Side-chain substitutions in a minibinder against a Lentisphaerota SGNH esterase domain

A largely helical protein surface that mixes hydrocarbon with charge poses a particular chemical problem. A binder must cover the nonpolar side chains closely enough to exclude water, without stranding the charged groups beside them. The site examined here, on an SGNH hydrolase-type esterase domain-containing protein from a Lentisphaerota bacterium, was of this kind, and the binder was a miniprotein of 63 residues. All structures and binding effects described below were computed and, however plausible, remain unmeasured predictions.

Target sequence: MQTVALIGDSIRMGYEESVRNELSGWADVWTPEQNGGTSENILAHLDEWLATGHPSILHINCGLHDLRKEFGQDTPAVPLDRYAENVRTILTRTKTERELTVIWALTTPVNQEWHHKNKSFDRLETDVIAYNLVAAKIAGEWDVVVNDLFATVMSAGRDTVLLPDGVHFKPEAYALLGKTVATCIKNVAVELP

Starting binder sequence: MILRRFSKNLIFVIFKYKDDYVAIILYFNENNDLYYRFVRDKNKDDLLRVVEREVEEEERRRR

Predicted starting complex, target first:
């Protein structure tokens, strides 16, 4: 039975059990205990995580921590050009060097106004779009399948499924995300030689 | 999303956000350095003219 690794932020942590349930009997699911954090944090832990999980399929995202902006500051935690470099490096280490089957999941949308009211920093809606454009472009250069979880949430009704903090979801959306992730993984695995 | 264009080195998307039209323009040079710009205008046609000028200027610089 193959092993699938899920690496990502708190959204991944929210849907990972649903993915385990959906893939039960088909694949083992491994996840790091840690939040994936920024693209830089992922790079710092990637070798350790892959050596521990030993996956054949990797489903990975980052962006929410990268694009955060402290109140009053225009510069995000990981600027967009640095994020692009980090995404390329992640794909080099995973798809090219380790020859993993890689799926890149796009960052889920936020409600900027709710986030501003309820959090101590900002995430801007247009920044989520920009980081996803960069990630999707680079994934395409590596022939990495893109799992558009942004579109999944938007189609479900972003503000209907978000919690008041503007970034995390109600249980039914985590179930939907888990099903979407599991379906994407199965579809990619069917197309393997 | 109103309009999007993808090529090897240039990506832009145009969409409506609240009362404005927004363009995100991404350009990757030969060394994979990313240059980008956000453009916003209440008038869709004015935004499109700005985007077209940006694309033409970038293509001209590469010659």
């Amino acid at each position: 039975m193959q092993t699938v690794a899920l690496i990502g932020d708190s959204i991944r942590m929210g849907y990972e059990e649903s993915v385990r349930n959906e893939l039960s009997g088909w694949a083992d699911v491994w996840t790091p205990e840690q939040n994936g954090g920024t693209s830089e944090n992922i790079l710092a832990h990637l070798d350790e995580w892959l050596a521990t999980g030993h996956p054949s399929i990797l489903h990975i995202n980052c962006g929410l921590h990268d694009l955060r902006k402290e109140f009053g500051q225009d510069t995000p935690a990981v600027p967009l050009d640095r994020y692009a470099e980090n995404v390329r490096t992640i794909l080099t280490r995973t798809k090219t060097e380790r020859e993993l089957t890689v799926i890149w999941a796009l960052t889920t949308p936020v409600n900027q106004e709710w986030h501003h009211k309820n959090k101590s920093f900002d995430r801007l809606e247009t920044d989520v779009i920009a980081y996803n454009l960069v990630a999707a472009k680079i994934a395409g250069e590596w022939d990495v399948v893109v799992n558009d979880l942004f579109a999944t949430v938007m189609s479900a009704g972003r503000d209907t499924v978000l919690l008041p903090d503007g970034v995390h979801f109600k249980p039914e959306a985590y179930a939907l995300l888990g099903k979407t992730v599991a379906t994407c993984i199965k579809n990619v695995a069917v197309e393997l030689p | 999303m109103i309009l999007r264009r993808f090529s090897k080195n240039l990506i832009f998307v145009i969409f409506k956000y609240k009362d404005d039209y927004v363009a995100i323009i991404l350009y990757f040079n030969e060394n994979n350095d990313l240059y980008y710009r956000f453009v916003r205008d209440k008038n869709k046609d004015d935004l499109l003219r700005v985007v077209e000028r940006e694309v033409e200027e970038e293509e001209r610089r590469r010659r």

The binder met the target with a four-stranded sheet and its loops. Binder Phe6, Val13, Ile24 and Leu26 gathered around target Leu133, while binder Phe15 rested on target Thr126 and Ile129. On the fourth strand, binder Leu34 and Tyr36 lay against target Leu80. Polar contacts ran from binder Tyr17 to target Gln112, from binder Lys18 to target Glu113, and from the backbone at binder Lys8 to target Lys137. Throughout, residues numbered up to 63 belong to the binder and those from 80 upward to the target. Each variant carried one substitution and was compared with the reference, the best design up to that point, which was initially the starting binder.

(1) Changing serine 7 to alanine was predicted to impair binding. Ser7, in the loop after the first strand, had only grazed target Lys137, and Ala7 kept no lasting contact with the target. So small a loss did not readily explain the result, although the hydroxyl may have helped to shape a loop whose backbone bonded to Lys137. Serine was retained.

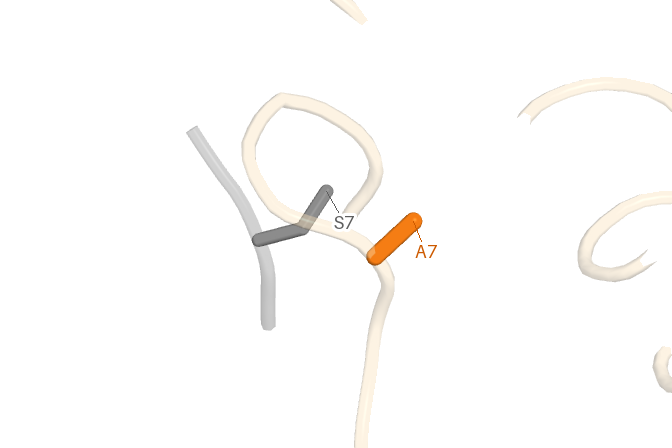
Serine 7 to alanine, with no target residue near enough to draw; in the close-ups the old side chain is gray, the new one orange and target residues blue. Dashes in these pictures mark polar contacts in a single prediction; a bond that most other predictions lack is treated as absent in the text.

(2) The variant with phenylalanine 15 changed to serine was far inferior by the score. From the second strand, the phenyl ring had covered target Thr126 and Ile129, whereas with serine the binder could not be placed on the target with confidence. A short, polar side chain presumably left this patch uncovered and removed an important anchor. The starting design remained the reference.

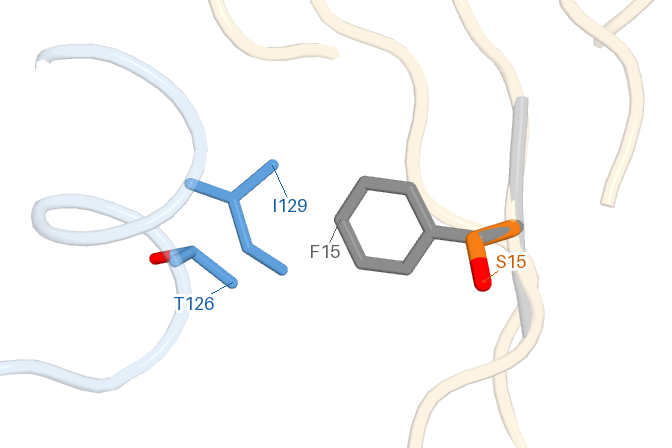
Phenylalanine 15 to serine, superimposed on the reference pose, with target Thr126 and Ile129.

(3) Substitution of tyrosine 17 to histidine was predicted to improve binding. Tyr17, further along the second strand, had formed a hydrogen bond with target Gln112 while lying against Glu125 and Thr126. His17 stayed against Thr126 but bonded to Glu125 instead, and binder Val22 also came into contact with Thr126. An imidazole can donate a hydrogen bond to a carboxylate at shorter reach than a phenol, which may have suited the spacing here. This variant became the reference.

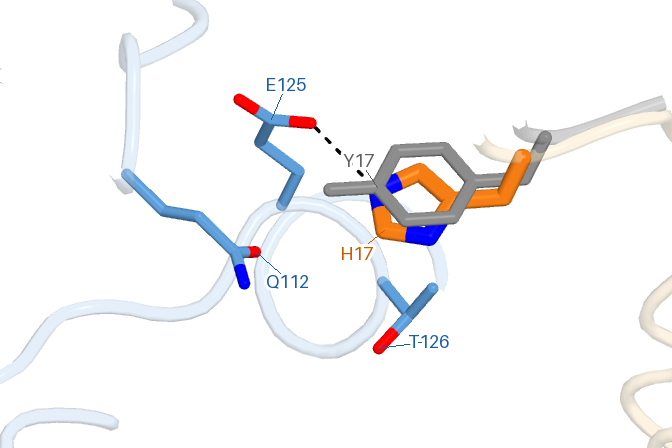
Tyrosine 17 to histidine, with target Gln112, Glu125 and Thr126.

(4) Changing lysine 18 to arginine left predicted binding essentially unaltered. The loop lysine had formed a salt bridge with target Glu113, while arginine merely brushed Gln112 and Glu113. Elsewhere, binder Leu34 lost contact with target Ala84. Keeping the positive charge thus did not preserve the ion pair, but little seemed to depend on it. The substitution was not adopted.

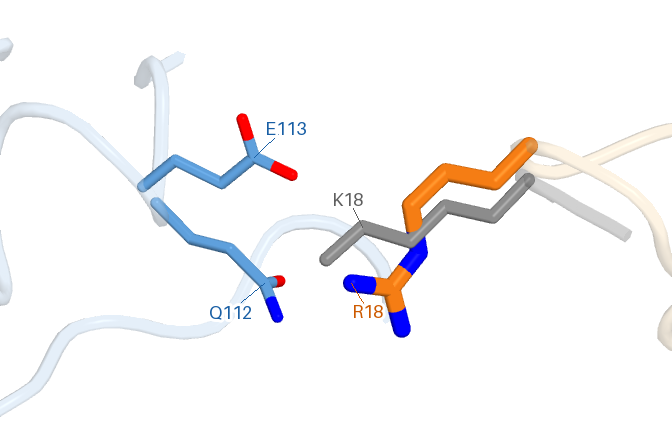
Lysine 18 to arginine, with target Gln112 and Glu113.

(5) A variant with lysine 18 changed to histidine was likewise level with the reference by the score. The shorter, mostly neutral side chain gave up the bridge to target Glu113 and made only glancing contact with Glu125. Together, the two substitutions suggested that the bridge contributed little, as is common when an ion pair must compete with water. Lys18 stayed in place.

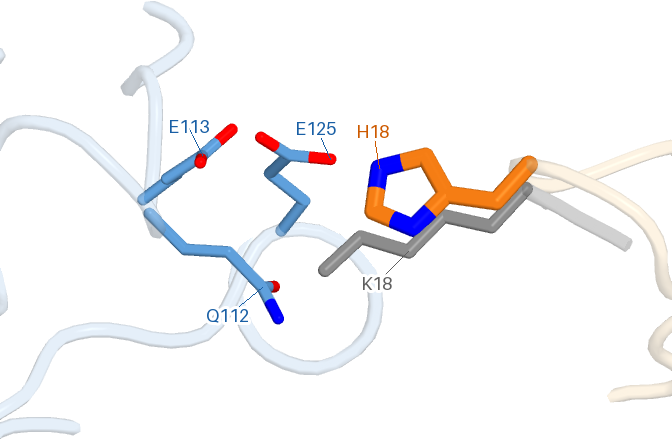
Lysine 18 to histidine, with target Gln112, Glu113 and Glu125.

(6) Impaired binding was predicted for valine 13 to glutamate. This second-strand position rested on target Leu133 both before and after the change, but the surrounding contacts shifted. Binder Arg4 reached Leu133 and Phe6 reached Ala136 and Lys137, while Val22 left Thr126, Ile24 left Ile129 and Leu34 left Ala84. The likely cost lay in bringing a carboxylate against a nonpolar surface, and perhaps in losing a branched residue that favors strands. Valine was kept.

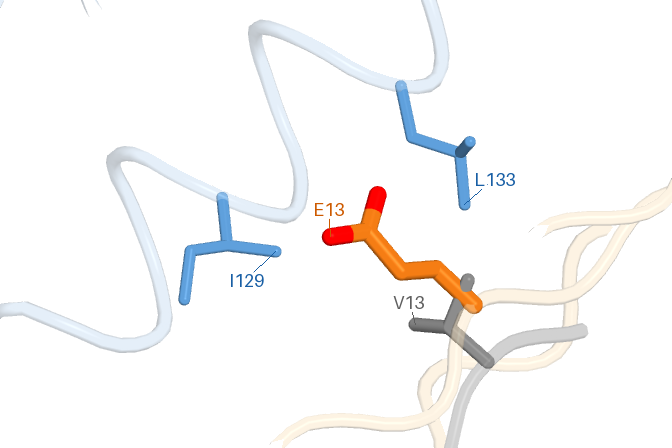
Valine 13 to glutamate, with target Ile129 and Leu133.

(7) Substitution of tyrosine 36 to serine made no appreciable difference to predicted binding. The fourth-strand ring had lain on target Leu80, which serine scarcely reached. Contacts of binder Val22 with Thr126 and of Leu26 with Val134 also lapsed. The ring therefore appeared dispensable, possibly because binder Leu34 still covered Leu80. With nothing gained, the reference was unchanged.

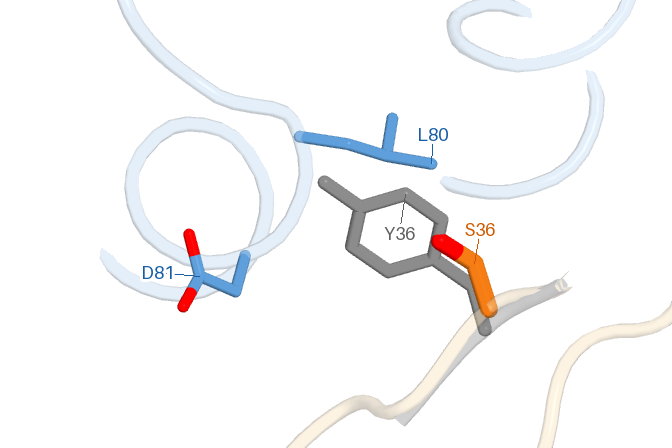
Tyrosine 36 to serine, with target Leu80 and Asp81.

(8) By the score, isoleucine 24 to phenylalanine gave an inferior variant. On the third strand, Ile24 had fitted against target Ile129, Ala130 and Leu133. The phenyl ring kept Ala130 and Leu133 but exchanged Ile129 for Leu80. Binder Ile11 gained contact with Leu133, His17 with Glu125 and Phe28 with Ala84, whereas Val22 lost Thr126 and Leu34 lost Ala84. This rearrangement suggested that the larger, flat side chain altered how the sheet sat on the target, and that the new contacts did not compensate for a poorer central fit. Isoleucine was retained.

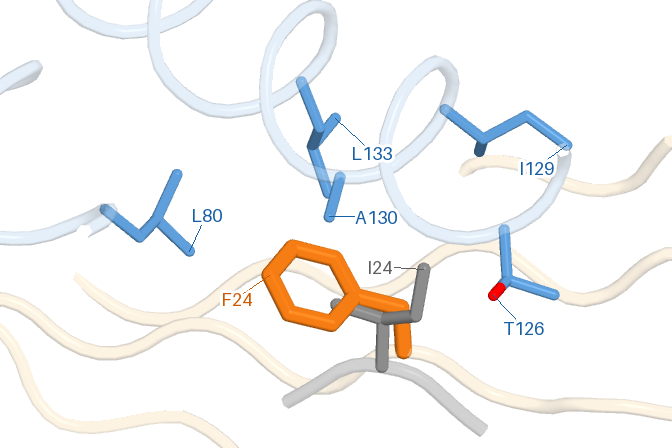
Isoleucine 24 to phenylalanine, with target Leu80, Thr126, Ile129, Ala130 and Leu133.

(9) Changing leucine 34 to tyrosine was predicted to impair binding severely. From the fourth strand, Leu34 had nestled against target Leu80, Asp81 and Ala84, but the tyrosine variant had no reliably modelled binding position. The space beside that helix may have been too confined for a long, rigid ring ending in a hydroxyl. The variant was discarded.

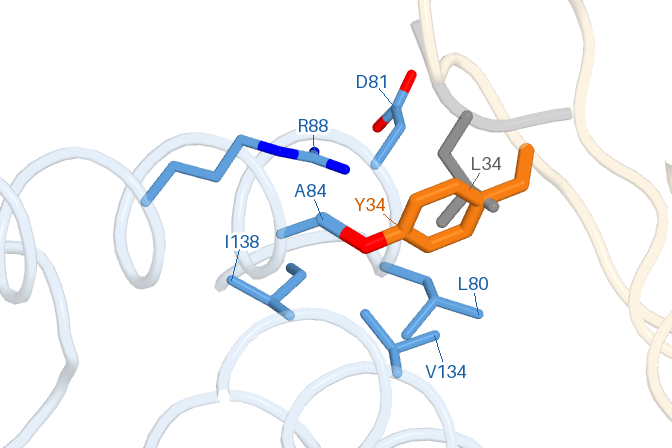
Leucine 34 to tyrosine, with target Leu80, Asp81, Ala84, Arg88, Val134 and Ile138.

(10) The substitution of leucine 34 to glycine was also far inferior by the score. Glycine offered no side chain to set against target Leu80, Asp81 and Ala84, and the placement of the binder again became uncertain. Added backbone flexibility may also have weakened the strand. Since both enlargement and removal were costly, the position appeared to need a nonpolar group of roughly leucine's size, and leucine was kept.

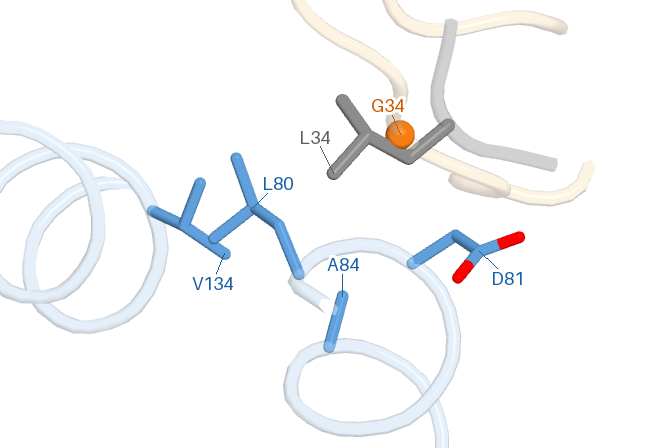
Leucine 34 to glycine, with target Leu80, Asp81, Ala84 and Val134.

(11) With phenylalanine 15 changed to leucine, predicted binding stayed about the same. Leucine maintained the contact with target Ile129 but not that with Thr126, and binder His17 settled against Glu125. Set beside the serine variant, this implied that nonpolar cover of Ile129 mattered more than aromatic character. Leucine offered no clear advantage and was not carried forward.

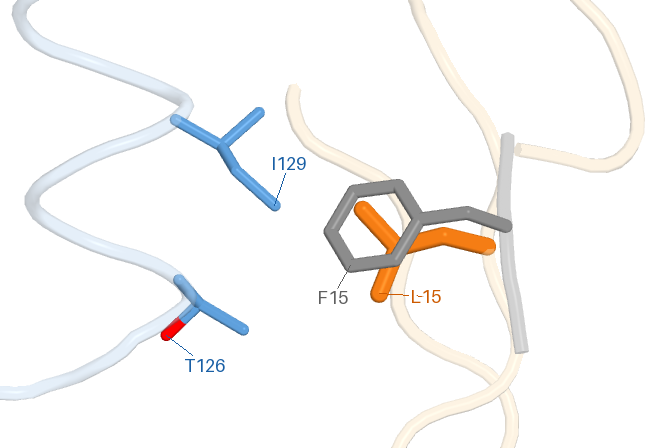
Phenylalanine 15 to leucine, with target Thr126 and Ile129.

(12) A large impairment of binding was predicted for phenylalanine 15 to tryptophan. The indole still lay on target Thr126 and Ile129, but binder Ile24 lost Ile129 and Leu133, and Val22 lost Thr126. The bulkier ring probably propped the neighboring strand away from the helix, keeping its own contacts at the expense of others. Position 15 thus seemed to have an upper as well as a lower limit on size, and phenylalanine remained.

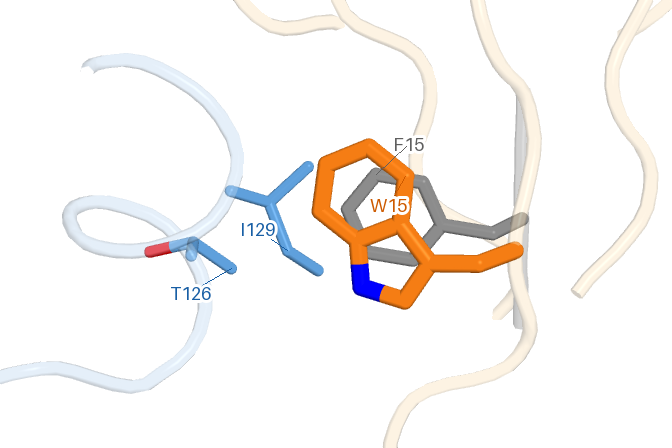
Phenylalanine 15 to tryptophan, with target Thr126 and Ile129.

(13) Changing isoleucine 11 to alanine yielded a variant that was superior by the score. Ile11, on the second strand, had leaned on target Lys137, whereas the smaller alanine touched both Lys137 and Leu133. On the first strand, binder Arg4 came to lie on Leu133 and formed a salt bridge with Asp148, and Phe6 met Ala136. In exchange, Val22 lost Thr126, Leu34 lost Ala84 and Phe38 lost Ala130. Removing bulk plausibly let this edge of the sheet approach the target more closely, although the share owed to any one new contact was not isolated. This variant, carrying His17 and Ala11, became the reference.

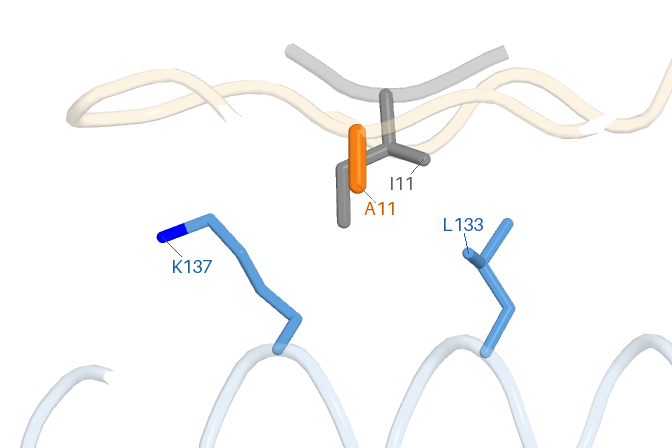
Isoleucine 11 to alanine, with target Leu133 and Lys137.

(14) No real change in predicted binding followed the substitution of arginine 61 to glutamate. The position lay in the binder's C-terminal helix, and neither side chain made a persistent contact with the target. The tolerance of a full charge reversal was consistent with a location outside the interface. The reference kept its arginine.

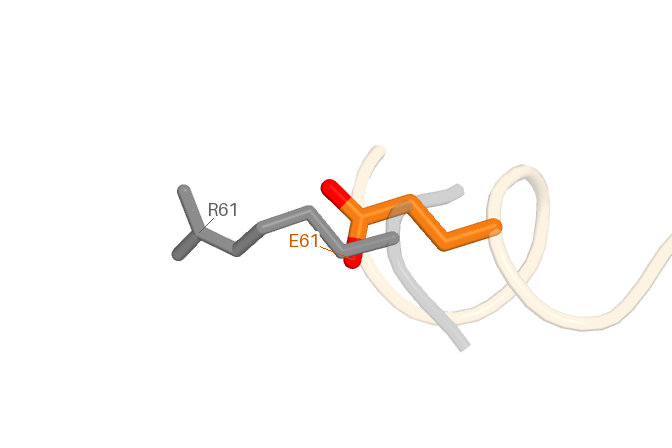
Arginine 61 to glutamate, with no target residue near enough to draw.

(15) The variant with phenylalanine 12 changed to tyrosine was comparable to the reference by the score. Either ring only skimmed target Leu133, as expected if this side chain pointed to the opposite face of the strand from residues 11 and 13. Binder Ile2 gained contact with target Phe150 and binder Phe38 lost Thr126, with no evident net effect. The substitution was not adopted.

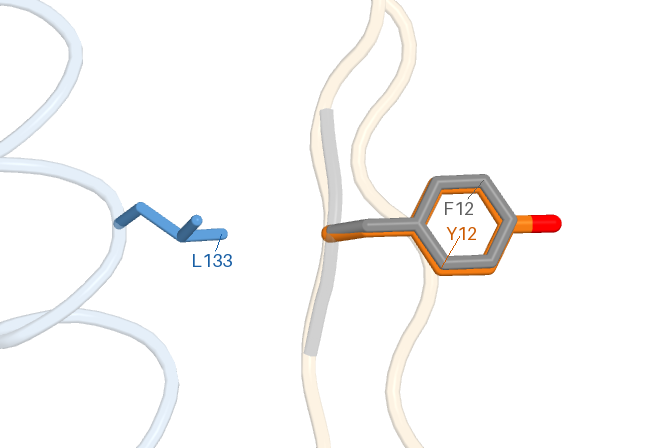
Phenylalanine 12 to tyrosine, with target Leu133.

(16) Changing arginine 63 to glutamine was predicted to be neutral for binding. Neither form of the binder's last residue engaged the target in a sustained way, so removing the charge presumably cost the interface nothing. The reference was again unchanged.

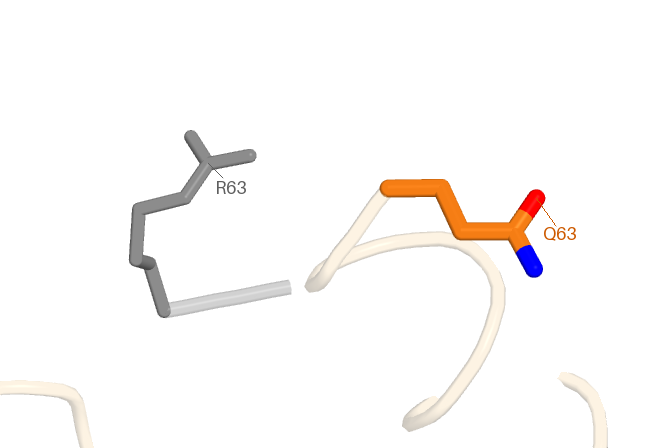
Arginine 63 to glutamine, with the reference superimposed on the variant's pose and no target residue near enough to draw.

(17) Substitution of leucine 34 to lysine was predicted to impair binding greatly. In this reference Leu34 rested on target Leu80 and Asp81, whereas lysine held no stable contact, even with the oppositely charged Asp81. Binder Phe28 also came away from Ala84, Arg88 and Ile138. A flexible, charged chain apparently could not replace compact nonpolar packing, in agreement with the tyrosine and glycine variants, and its effect extended to the adjacent strand. Leucine was retained.

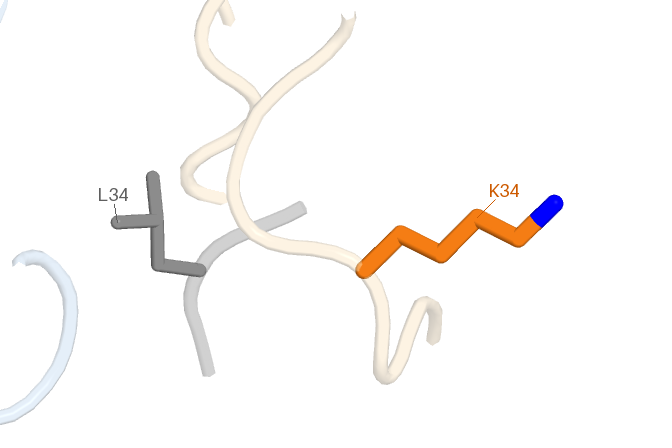
Leucine 34 to lysine, with the reference superimposed on the variant's pose and no target residue near enough to draw.

The best design overall combined tyrosine 17 to histidine with isoleucine 11 to alanine. It was far superior to the starting binder by the score, and its interface was predicted with confidence.

Final binder sequence: MILRRFSKNLAFVIFKHKDDYVAIILYFNENNDLYYRFVRDKNKDDLLRVVEREVEEEERRRR

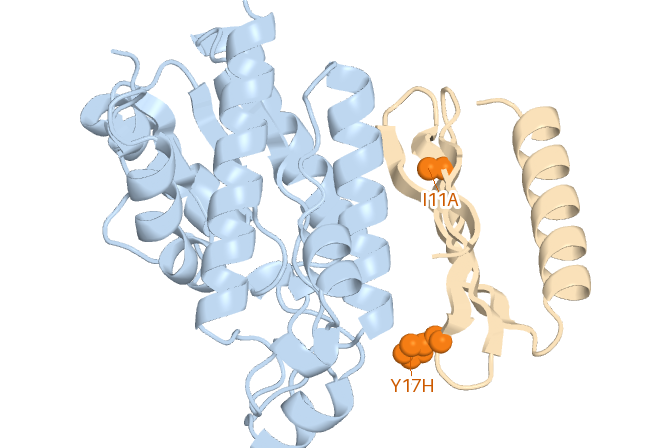
The final complex, with the target in pale blue, the binder in pale orange and the side chains that differ from the start, Ala11 and His17, as orange spheres.

The predictions favored a binder that laid closely fitted nonpolar side chains along the target helix from Thr126 to Lys137 and against Leu80 and Asp81. The most sensitive binder positions were 15, where phenylalanine or leucine covered Ile129, and 34, where leucine outperformed every replacement tried. Between them, Val13 and Ile24 suited the surface around Leu133. Phe6, Leu26 and Phe28 extended this nonpolar face, although they were never varied. Toward the edges, the predictions favored a small alanine at 11, a histidine at 17 bonded to target Glu125, and serine at 7, whose backbone joined that of Lys8 in bonding to target Lys137 in the final model. Positions 12, 18, 36, 61 and 63 tolerated the substitutions tried. The changes that the predictions argued against were greater bulk at 15, 24 or 34, removal of the nonpolar side chain at 15 or 34, and a charge at 13 or 34.